# Substitutions in a nanobody against an AlpA family transcriptional regulator

The target was an AlpA family transcriptional regulator from Eubacteriales.

Target sequence: MKKSIYTSYDELPLLLNVKQLADLLGVSDSSVYELIQEDGFPSLRIGKRIVIPKEELRVWISARTKEVQ

Starting nanobody, numbered sequentially along the chain: QVQLQESGGGLVQAGGSLRLSCAASGIILGTLAMAWYRQTPGKQRERIAIILPNGTTDYVDSVKGRFTISRDDAKNTMYLQMNSLIPEDTAVYYCNLLRFTTDGLSQFWGRGTQVTVSS

Folding the sequences together gives this model.
Amino acid sequence: MKKSIYTSYDELPLLLNVKQLADLLGVSDSSVYELIQEDGFPSLRIGKRIVIPKEELRVWISARTKEVQ
Amino acid sequence: QVQLQESGGGLVQAGGSLRLSCAASGIILGTLAMAWYRQTPGKQRERIAIILPNGTTDYVDSVKGRFTISRDDAKNTMYLQMNSLIPEDTAVYYCNLLRFTTDGLSQFWGRGTQVTVSS
């Protein structure tokens, strides 16, 4: 289990790759590939690369973790 | 402001089970990951389990197959089911959230709950 190397949102790049997201979470690249399969997850394909815009990630996470009504 | 409250700790005999709960008060929007840590005296706090928003989990080898992390987003609660406990599991257990806030990405910690496994 890896430690996260990021401590704040402003330290994150505007676009994350799979390795950067794995490092953020302290998990394997495999675990991140599973995460990006989620319906509506904000990944983009640019050529053969997968990138995750950090602001879209923040929005997506917020929508999933709504307050229970 | 998010506050975390652990419960379910205590004294248990080896081979027994406990279920730890971590209830979040307040709004938990933006939670990227939830995790359990433990700490024994004189050692650094160790992350033992993590759960991602899609339900994907990861565990340290020493607890894999015995402990199960889960989340119930409707109740704002995370759980750690601890089975087949051994004396080496004796520690203070902390819940942790990694969460986007207006100030950035922050960790939030519970106060900890003692688990003691007797032989």
């Amino acid at each position: 289990m890896k430690k996260s190397i990021y401590t704040s949102y402003d330290e994150l790049p505007l676009l994350l790759n799979v390795k950067q997201l794995a490092d953020l979470l302290g998990v394997s690249d495999s675990s991140v590939y599973e995460l990006i399969q989620e319906d509506g997850f904000p990944s983009l394909r640019i050529g053969k690369r997968i990138v995750i815009p950090k602001e879209e990630l923040r929005v997506w996470i917020s929508a999933r973790t709504k307050e229970v009504q | 402001q998010v506050q975390l409250q652990e419960s379910g700790g205590g004294l248990v005999q080896a081979g027994g089970s406990l279920r730890l709960s971590c209830a979040a008060s307040g709004i938990i929007l933006g939670t990227l990951a939830m995790a359990w840590y433990r700490q024994t005296p004189g050692k650094q706090r160790e992350r033992i389990a993590i759960i991602l928003p899609n339900g994907t989990t990861d565990y340290v080898d020493s607890v894999k197959g015995r402990f199960t992390i889960s989340r119930d987003d409707a109740k704002n609660t995370m759980y750690l089911q601890m089975n087949s406990l051994i004396p080496e599991d004796t520690a203070v257990y902390y819940c942790n959230l990694l969460r986007f806030t207006t100030d950035g990405l922050s960790q939030f910690w519970g106060r900890g709950t003692q688990v003691t496994v007797s032989s």

Every structure and outcome described here came from computational prediction, and nothing was measured.

1. The first variant changed D to E at position 58, in CDR2, where the aspartate lay against target M1. Predicted affinity increased greatly, and this became the current lead. E58 touched target V27 and hydrogen-bonded to S28, including its backbone, and to S31. The extra methylene probably brought the carboxylate within reach of these donors.

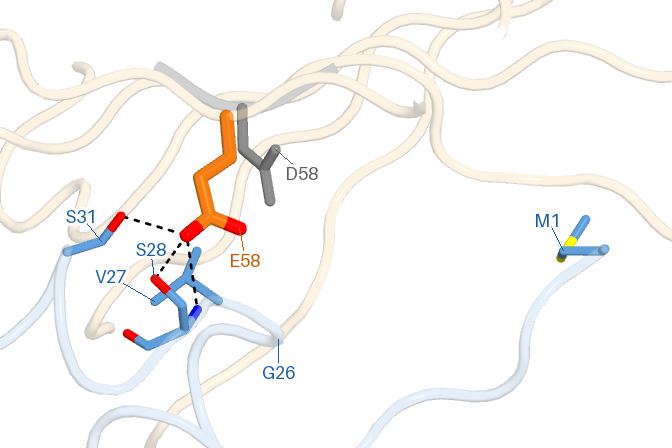
D to E at position 58 near target M1, V27, S28 and S31, with the old side chain gray, the new one orange and target residues blue. In every panel, a dashed line is a polar contact in that particular model; the text goes by what most predictions agree on, which may be fewer bonds.

2. Next came I to V at position 28, in CDR1, with T to P at position 56, in CDR2. I28 grazed target T65, while T56 touched target S31 and hydrogen-bonded to E34. The pair was expected to hurt and was dropped. V28 still grazed the target and P56 kept the same neighbors, but the bond to E34 disappeared, as did one from binder P53's backbone to target R64. Losing the threonine hydroxyl may have contributed.

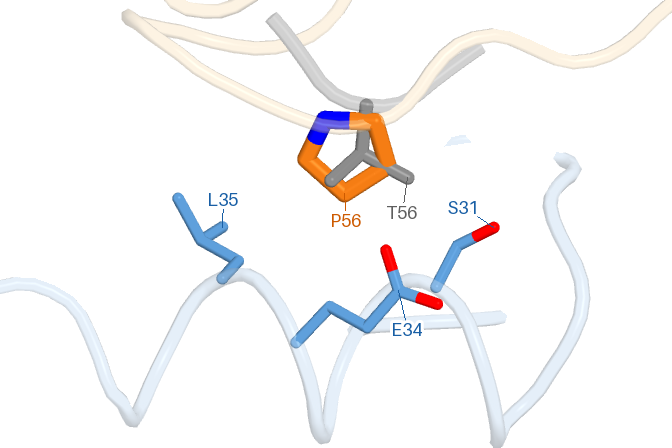
T to P at position 56, beside target S31, E34 and L35.

3. The substitution L to T at position 29 replaced a CDR1 leucine resting against target T65 and E67. Predicted affinity decreased sharply, so the current lead stayed. The nanobody could not be placed reliably, leaving no contacts to explain the loss.

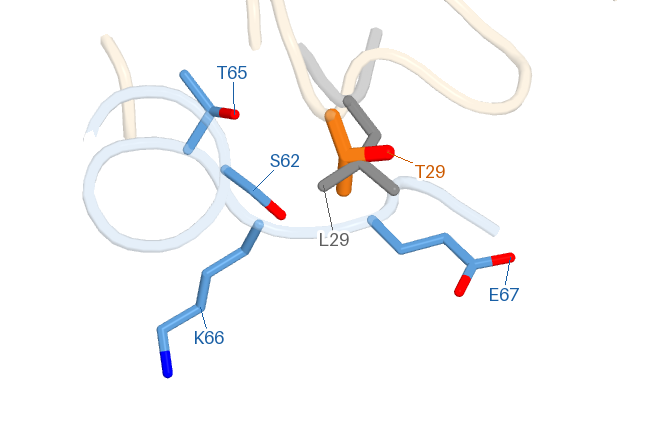
L to T at position 29, near target T65, K66 and E67.

4. L to T at position 29 was then combined with Q to E at position 107, in CDR3. The leucine touched target T65 and E67, and the glutamine had no consistent partner. Together they were expected to help, and both were kept. T29 only brushed target T65, and E107 target S4 and Y6. Elsewhere, binder F100 gained contact with target L12, binder T102 met target R58, and binder L105 paired its backbone with that of target T7. Comparison with variant 3 pointed to E107, which perhaps helped seat CDR3 along the target's N-terminal strand.

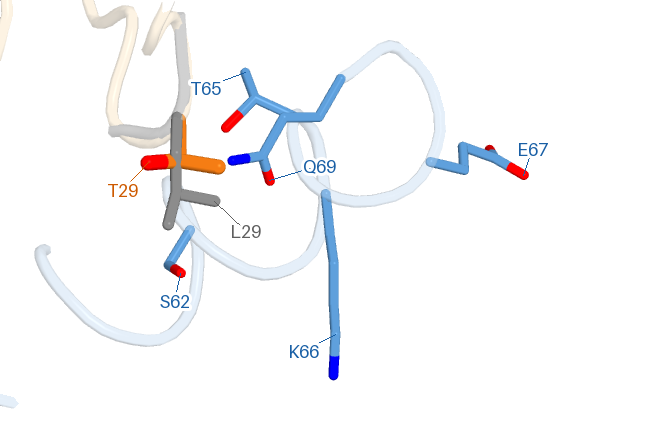
L to T at position 29, with target S62, T65, K66, E67 and Q69.

5. In CDR2, P to I at position 53 replaced a proline that touched target L35 and W60 and made a backbone hydrogen bond to R64. Predicted affinity increased, and the substitution joined the current lead. I53 nestled against target W60, I61 and R64, suggesting that a larger nonpolar side chain suited this helix face. Binder E107 also gained backbone pairing with target S4, and binder F108 reached target K3.

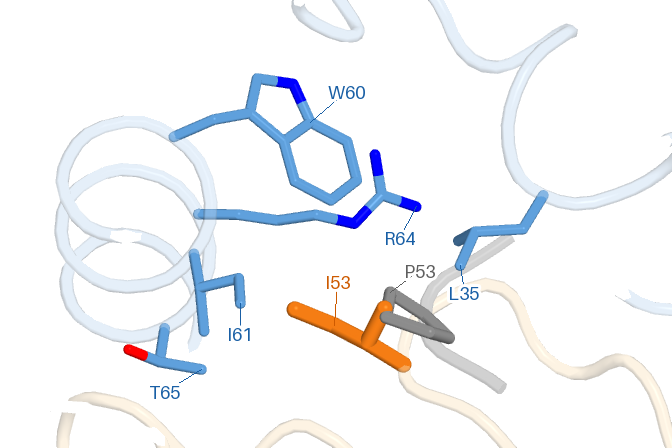
P to I at position 53, among target L35, W60, I61 and R64.

6. This variant carried I to Q at position 53 and L to N at position 105. I53 contacted target W60, I61 and R64, while L105 lay on target L24 and paired its backbone with T7. The combination was expected to hurt badly and was discarded. The pose shifted: Q53 retained target W60 and R64 and bonded to the latter's backbone, but N105 had no lasting contact, and binder E107 and F108 lost theirs. Polar amides were probably poor matches for these hydrophobic patches, though neither substitution was isolated.

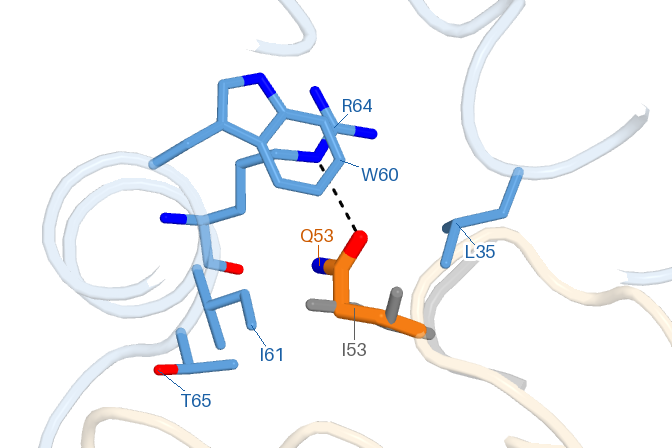
I to Q at position 53, with target W60, I61 and R64.

7. T to E at position 56 was paired with L to S at position 105, altering the residues that met target S31 and E34, and target T7 and L24, respectively. Predicted affinity decreased steeply, and neither was kept. No dependable pose emerged. Repulsion from target E34, reduced cover for L24, or both could have been responsible.

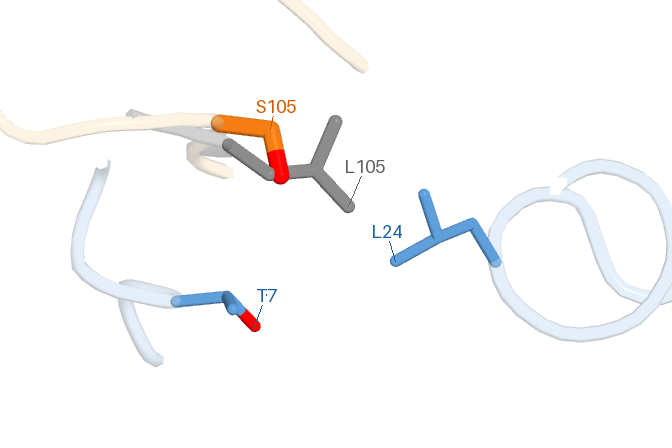
L to S at position 105, overlaid on the current lead's pose near target T7 and L24.

8. A single substitution, T to D at position 56, replaced the threonine that touched target S31 and hydrogen-bonded to E34. It was expected to hurt greatly and was set aside. The binding position became uncertain. As with glutamate in variant 7, a carboxylate in place of the hydroxyl probably traded a hydrogen bond for repulsion between like charges.

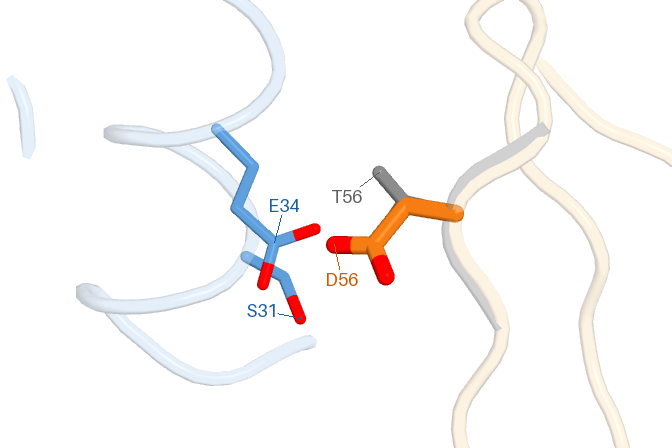
T to D at position 56, overlaid on the current lead's pose beside target S31 and E34.

9. In CDR1, I to L at position 28 accompanied T to S at position 31. Both original residues skimmed target T65, and T31 also skimmed target I61. A large decrease in predicted affinity left the current lead in place. Neither new residue held a contact, the pose moved, and CDR3 lost interactions with target K3, S4 and R58. The faint original contacts hardly explained this, although the beta-branched side chains may have supported the loop's shape.

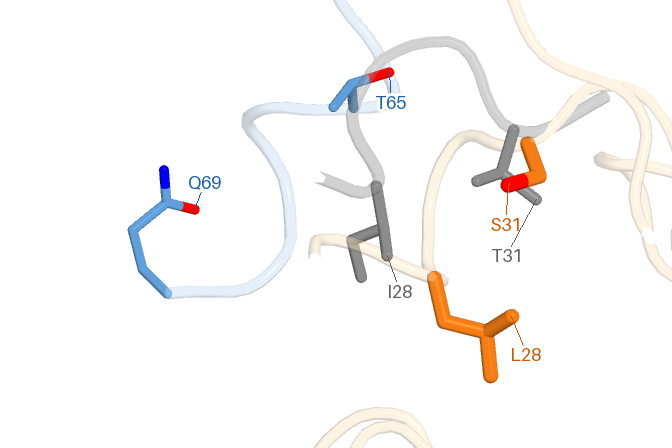
I to L at position 28 and T to S at position 31, near target T65 and Q69.

10. G to I at position 30 replaced a CDR1 glycine whose backbone hydrogen-bonded to target T65. Predicted affinity decreased markedly, and glycine was retained. The variant had no convincing pose. Isoleucine may have crowded the target helix or resisted a backbone conformation that glycine adopts easily.

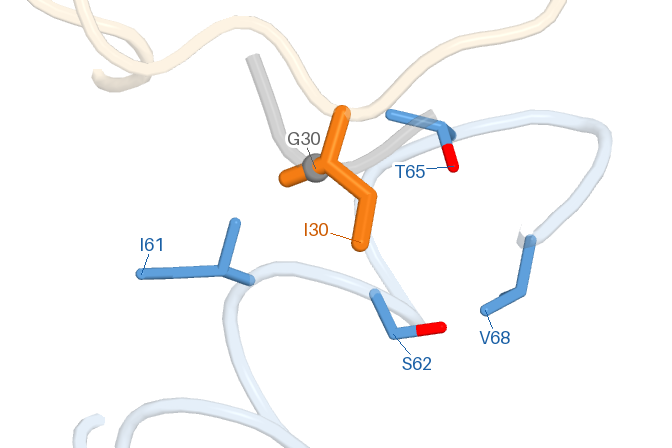
G to I at position 30, with target I61, S62, T65 and V68.

11. The next variant combined T to Y at position 31 with S to G at position 106. T31 lightly touched target I61 and T65, and S106 brushed target S4, I5 and Y6. These changes were expected to hurt considerably and went no further. Y31 leaned on target T65, but G106 made no stable contact, and CDR3 lost its backbone bonds to target S4 and T7 and its contact with K3. Glycine may have loosened that segment, or the bulky tyrosine may have displaced the nanobody.

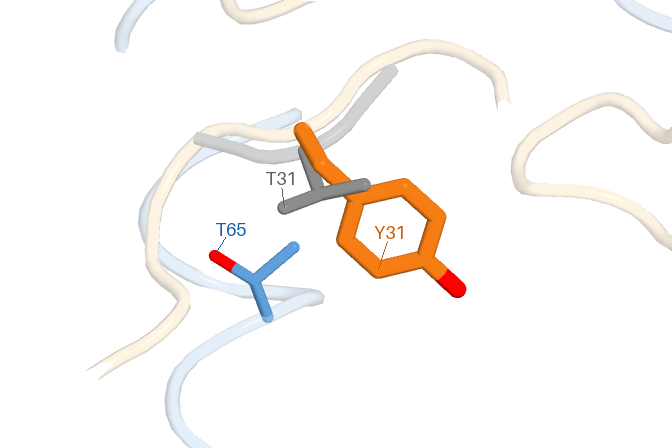
T to Y at position 31, beside target T65.

12. E to D at position 107 shortened the residue whose backbone paired with target S4. Predicted affinity decreased substantially, so glutamate stayed. The nanobody adopted a different pose, with D107 forming a salt bridge to target R64 and touching V68. That new bridge apparently could not compensate for leaving the earlier arrangement. The old backbone contact did not explain why side-chain length mattered.

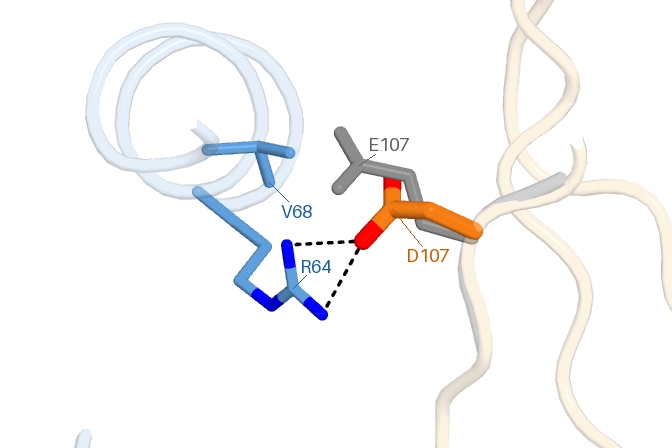
E to D at position 107 near target R64 and V68, with the current lead overlaid on the variant's pose.

13. L to M at position 52 changed a CDR2 residue lying against target L25. This was expected to hurt severely and was not adopted. M52 met target R58, I61 and S62 in a different binding orientation. Both side chains are hydrophobic, so leucine's branched shape may have mattered.

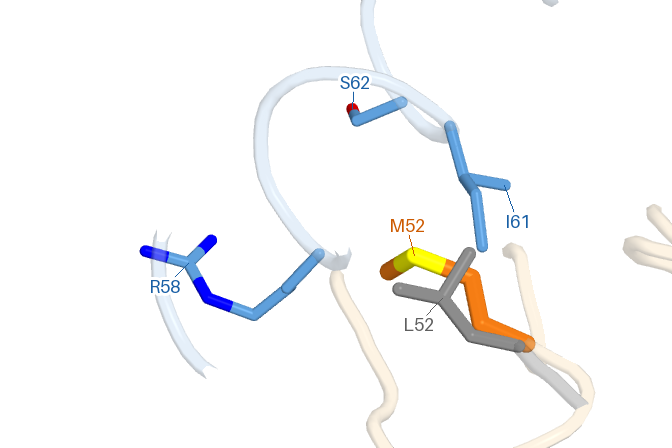
L to M at position 52 near target R58, I61 and S62, with the current lead overlaid on the variant's pose.

14. Two CDR1 substitutions followed, L to I at position 32 and M to T at position 34. L32 contacted target L25 and I61, whereas binder M34 had no regular target contact. Predicted affinity increased, making this the current lead. I32 kept the same partners, T34 remained uninvolved, and binder L52 eased away from target L25. The contacts did not account for the gain, and neither substitution could be credited alone.

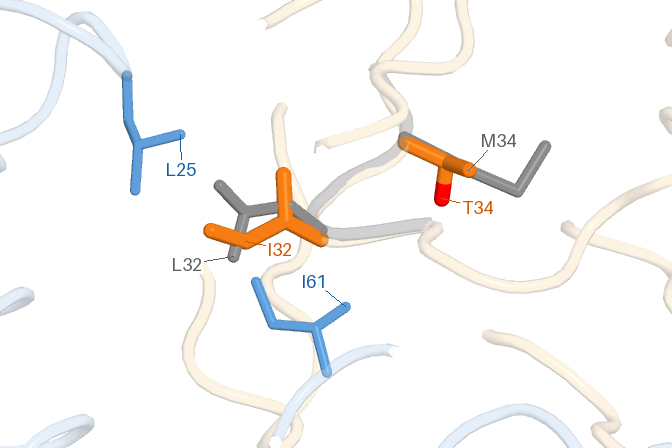
L to I at position 32 and M to T at position 34, with target L25 and I61.

15. N to D at position 54 came with D to G at position 103. N54 rested on target L35 and E38, while D103 grazed target T7, S8 and Y9. The pair was expected to hurt greatly and was dropped. No reliable complex was obtained. A negative charge beside target E38 was one plausible cause, and added flexibility in CDR3 another.

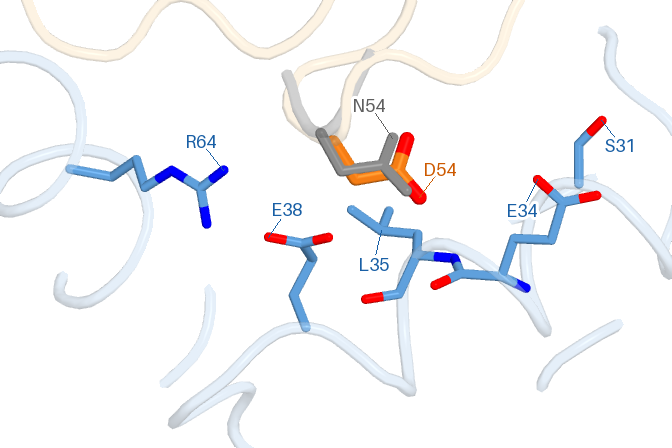
N to D at position 54, overlaid on the current lead's pose near target E34, L35 and E38.

16. Within CDR2, L to Q at position 52 was joined by I to V at position 53. L52 made slight contact with target L25, V27 and S31, and I53 sat against target W60, I61, R64 and T65. Predicted affinity decreased sharply, and the current lead stood. The variant's placement was unresolved. Both substitutions removed nonpolar surface, which may have weakened packing.

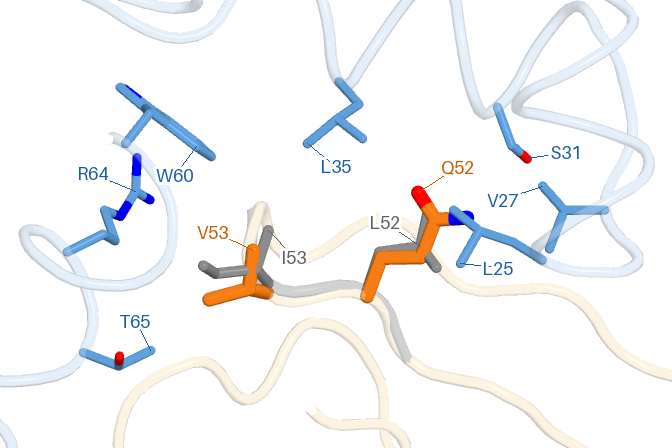
L to Q at position 52 and I to V at position 53, overlaid on the current lead's pose near target L25, V27, W60 and R64.

17. I to N at position 32 replaced the side chain spanning target L25 and I61. It was expected to hurt badly, and isoleucine was kept. No trustworthy pose was found. Since leucine and isoleucine were both accommodated here, burying a polar amide against hydrophobic residues was the likely problem.

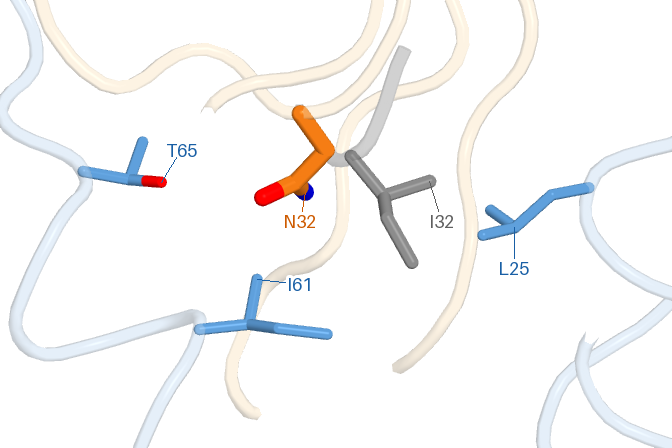
I to N at position 32, with target L25, I61 and T65.

Variant 14 was the best overall, with a confidently modelled interface and predicted affinity far above that of the starting nanobody. It carried L to T at position 29, L to I at position 32, M to T at position 34, P to I at position 53, D to E at position 58 and Q to E at position 107.

Final sequence: QVQLQESGGGLVQAGGSLRLSCAASGIITGTIATAWYRQTPGKQRERIAIILINGTTEYVDSVKGRFTISRDDAKNTMYLQMNSLIPEDTAVYYCNLLRFTTDGLSEFWGRGTQVTVSS

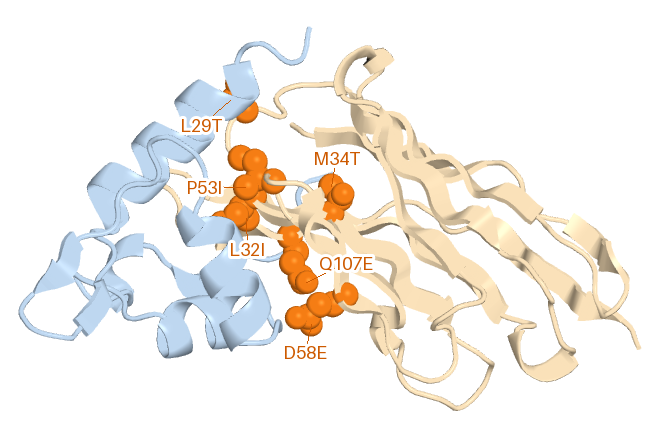
The final complex, with the target pale blue, the nanobody pale orange and side chains that differ from the start shown as orange spheres.

Against this target, the predictions favored a hydrophobic center: binder I32 on target L25 and I61, binder I53 on the helix around target W60, and binder F100, which was never varied, among target Y9, L12, L57, R58 and I61. Beside it they favored a glutamate at binder position 58, long enough to reach target S28 and S31, and neutral polar residues at positions 54 and 56, facing target E38 and E34. In CDR3 they favored L105 against target L24, with binder L105 and E107 pairing their backbones along the target's N-terminal segment.

The predictions argued against acidic side chains facing the target's glutamates, polar replacements at the hydrophobic contacts and bulk at binder G30, although some of this evidence came from paired substitutions. Threonine at binder position 29 was favored only alongside E107. Even conservative changes to binder L52 and E107 were disfavored, suggesting that side-chain shape and length mattered along with chemical class.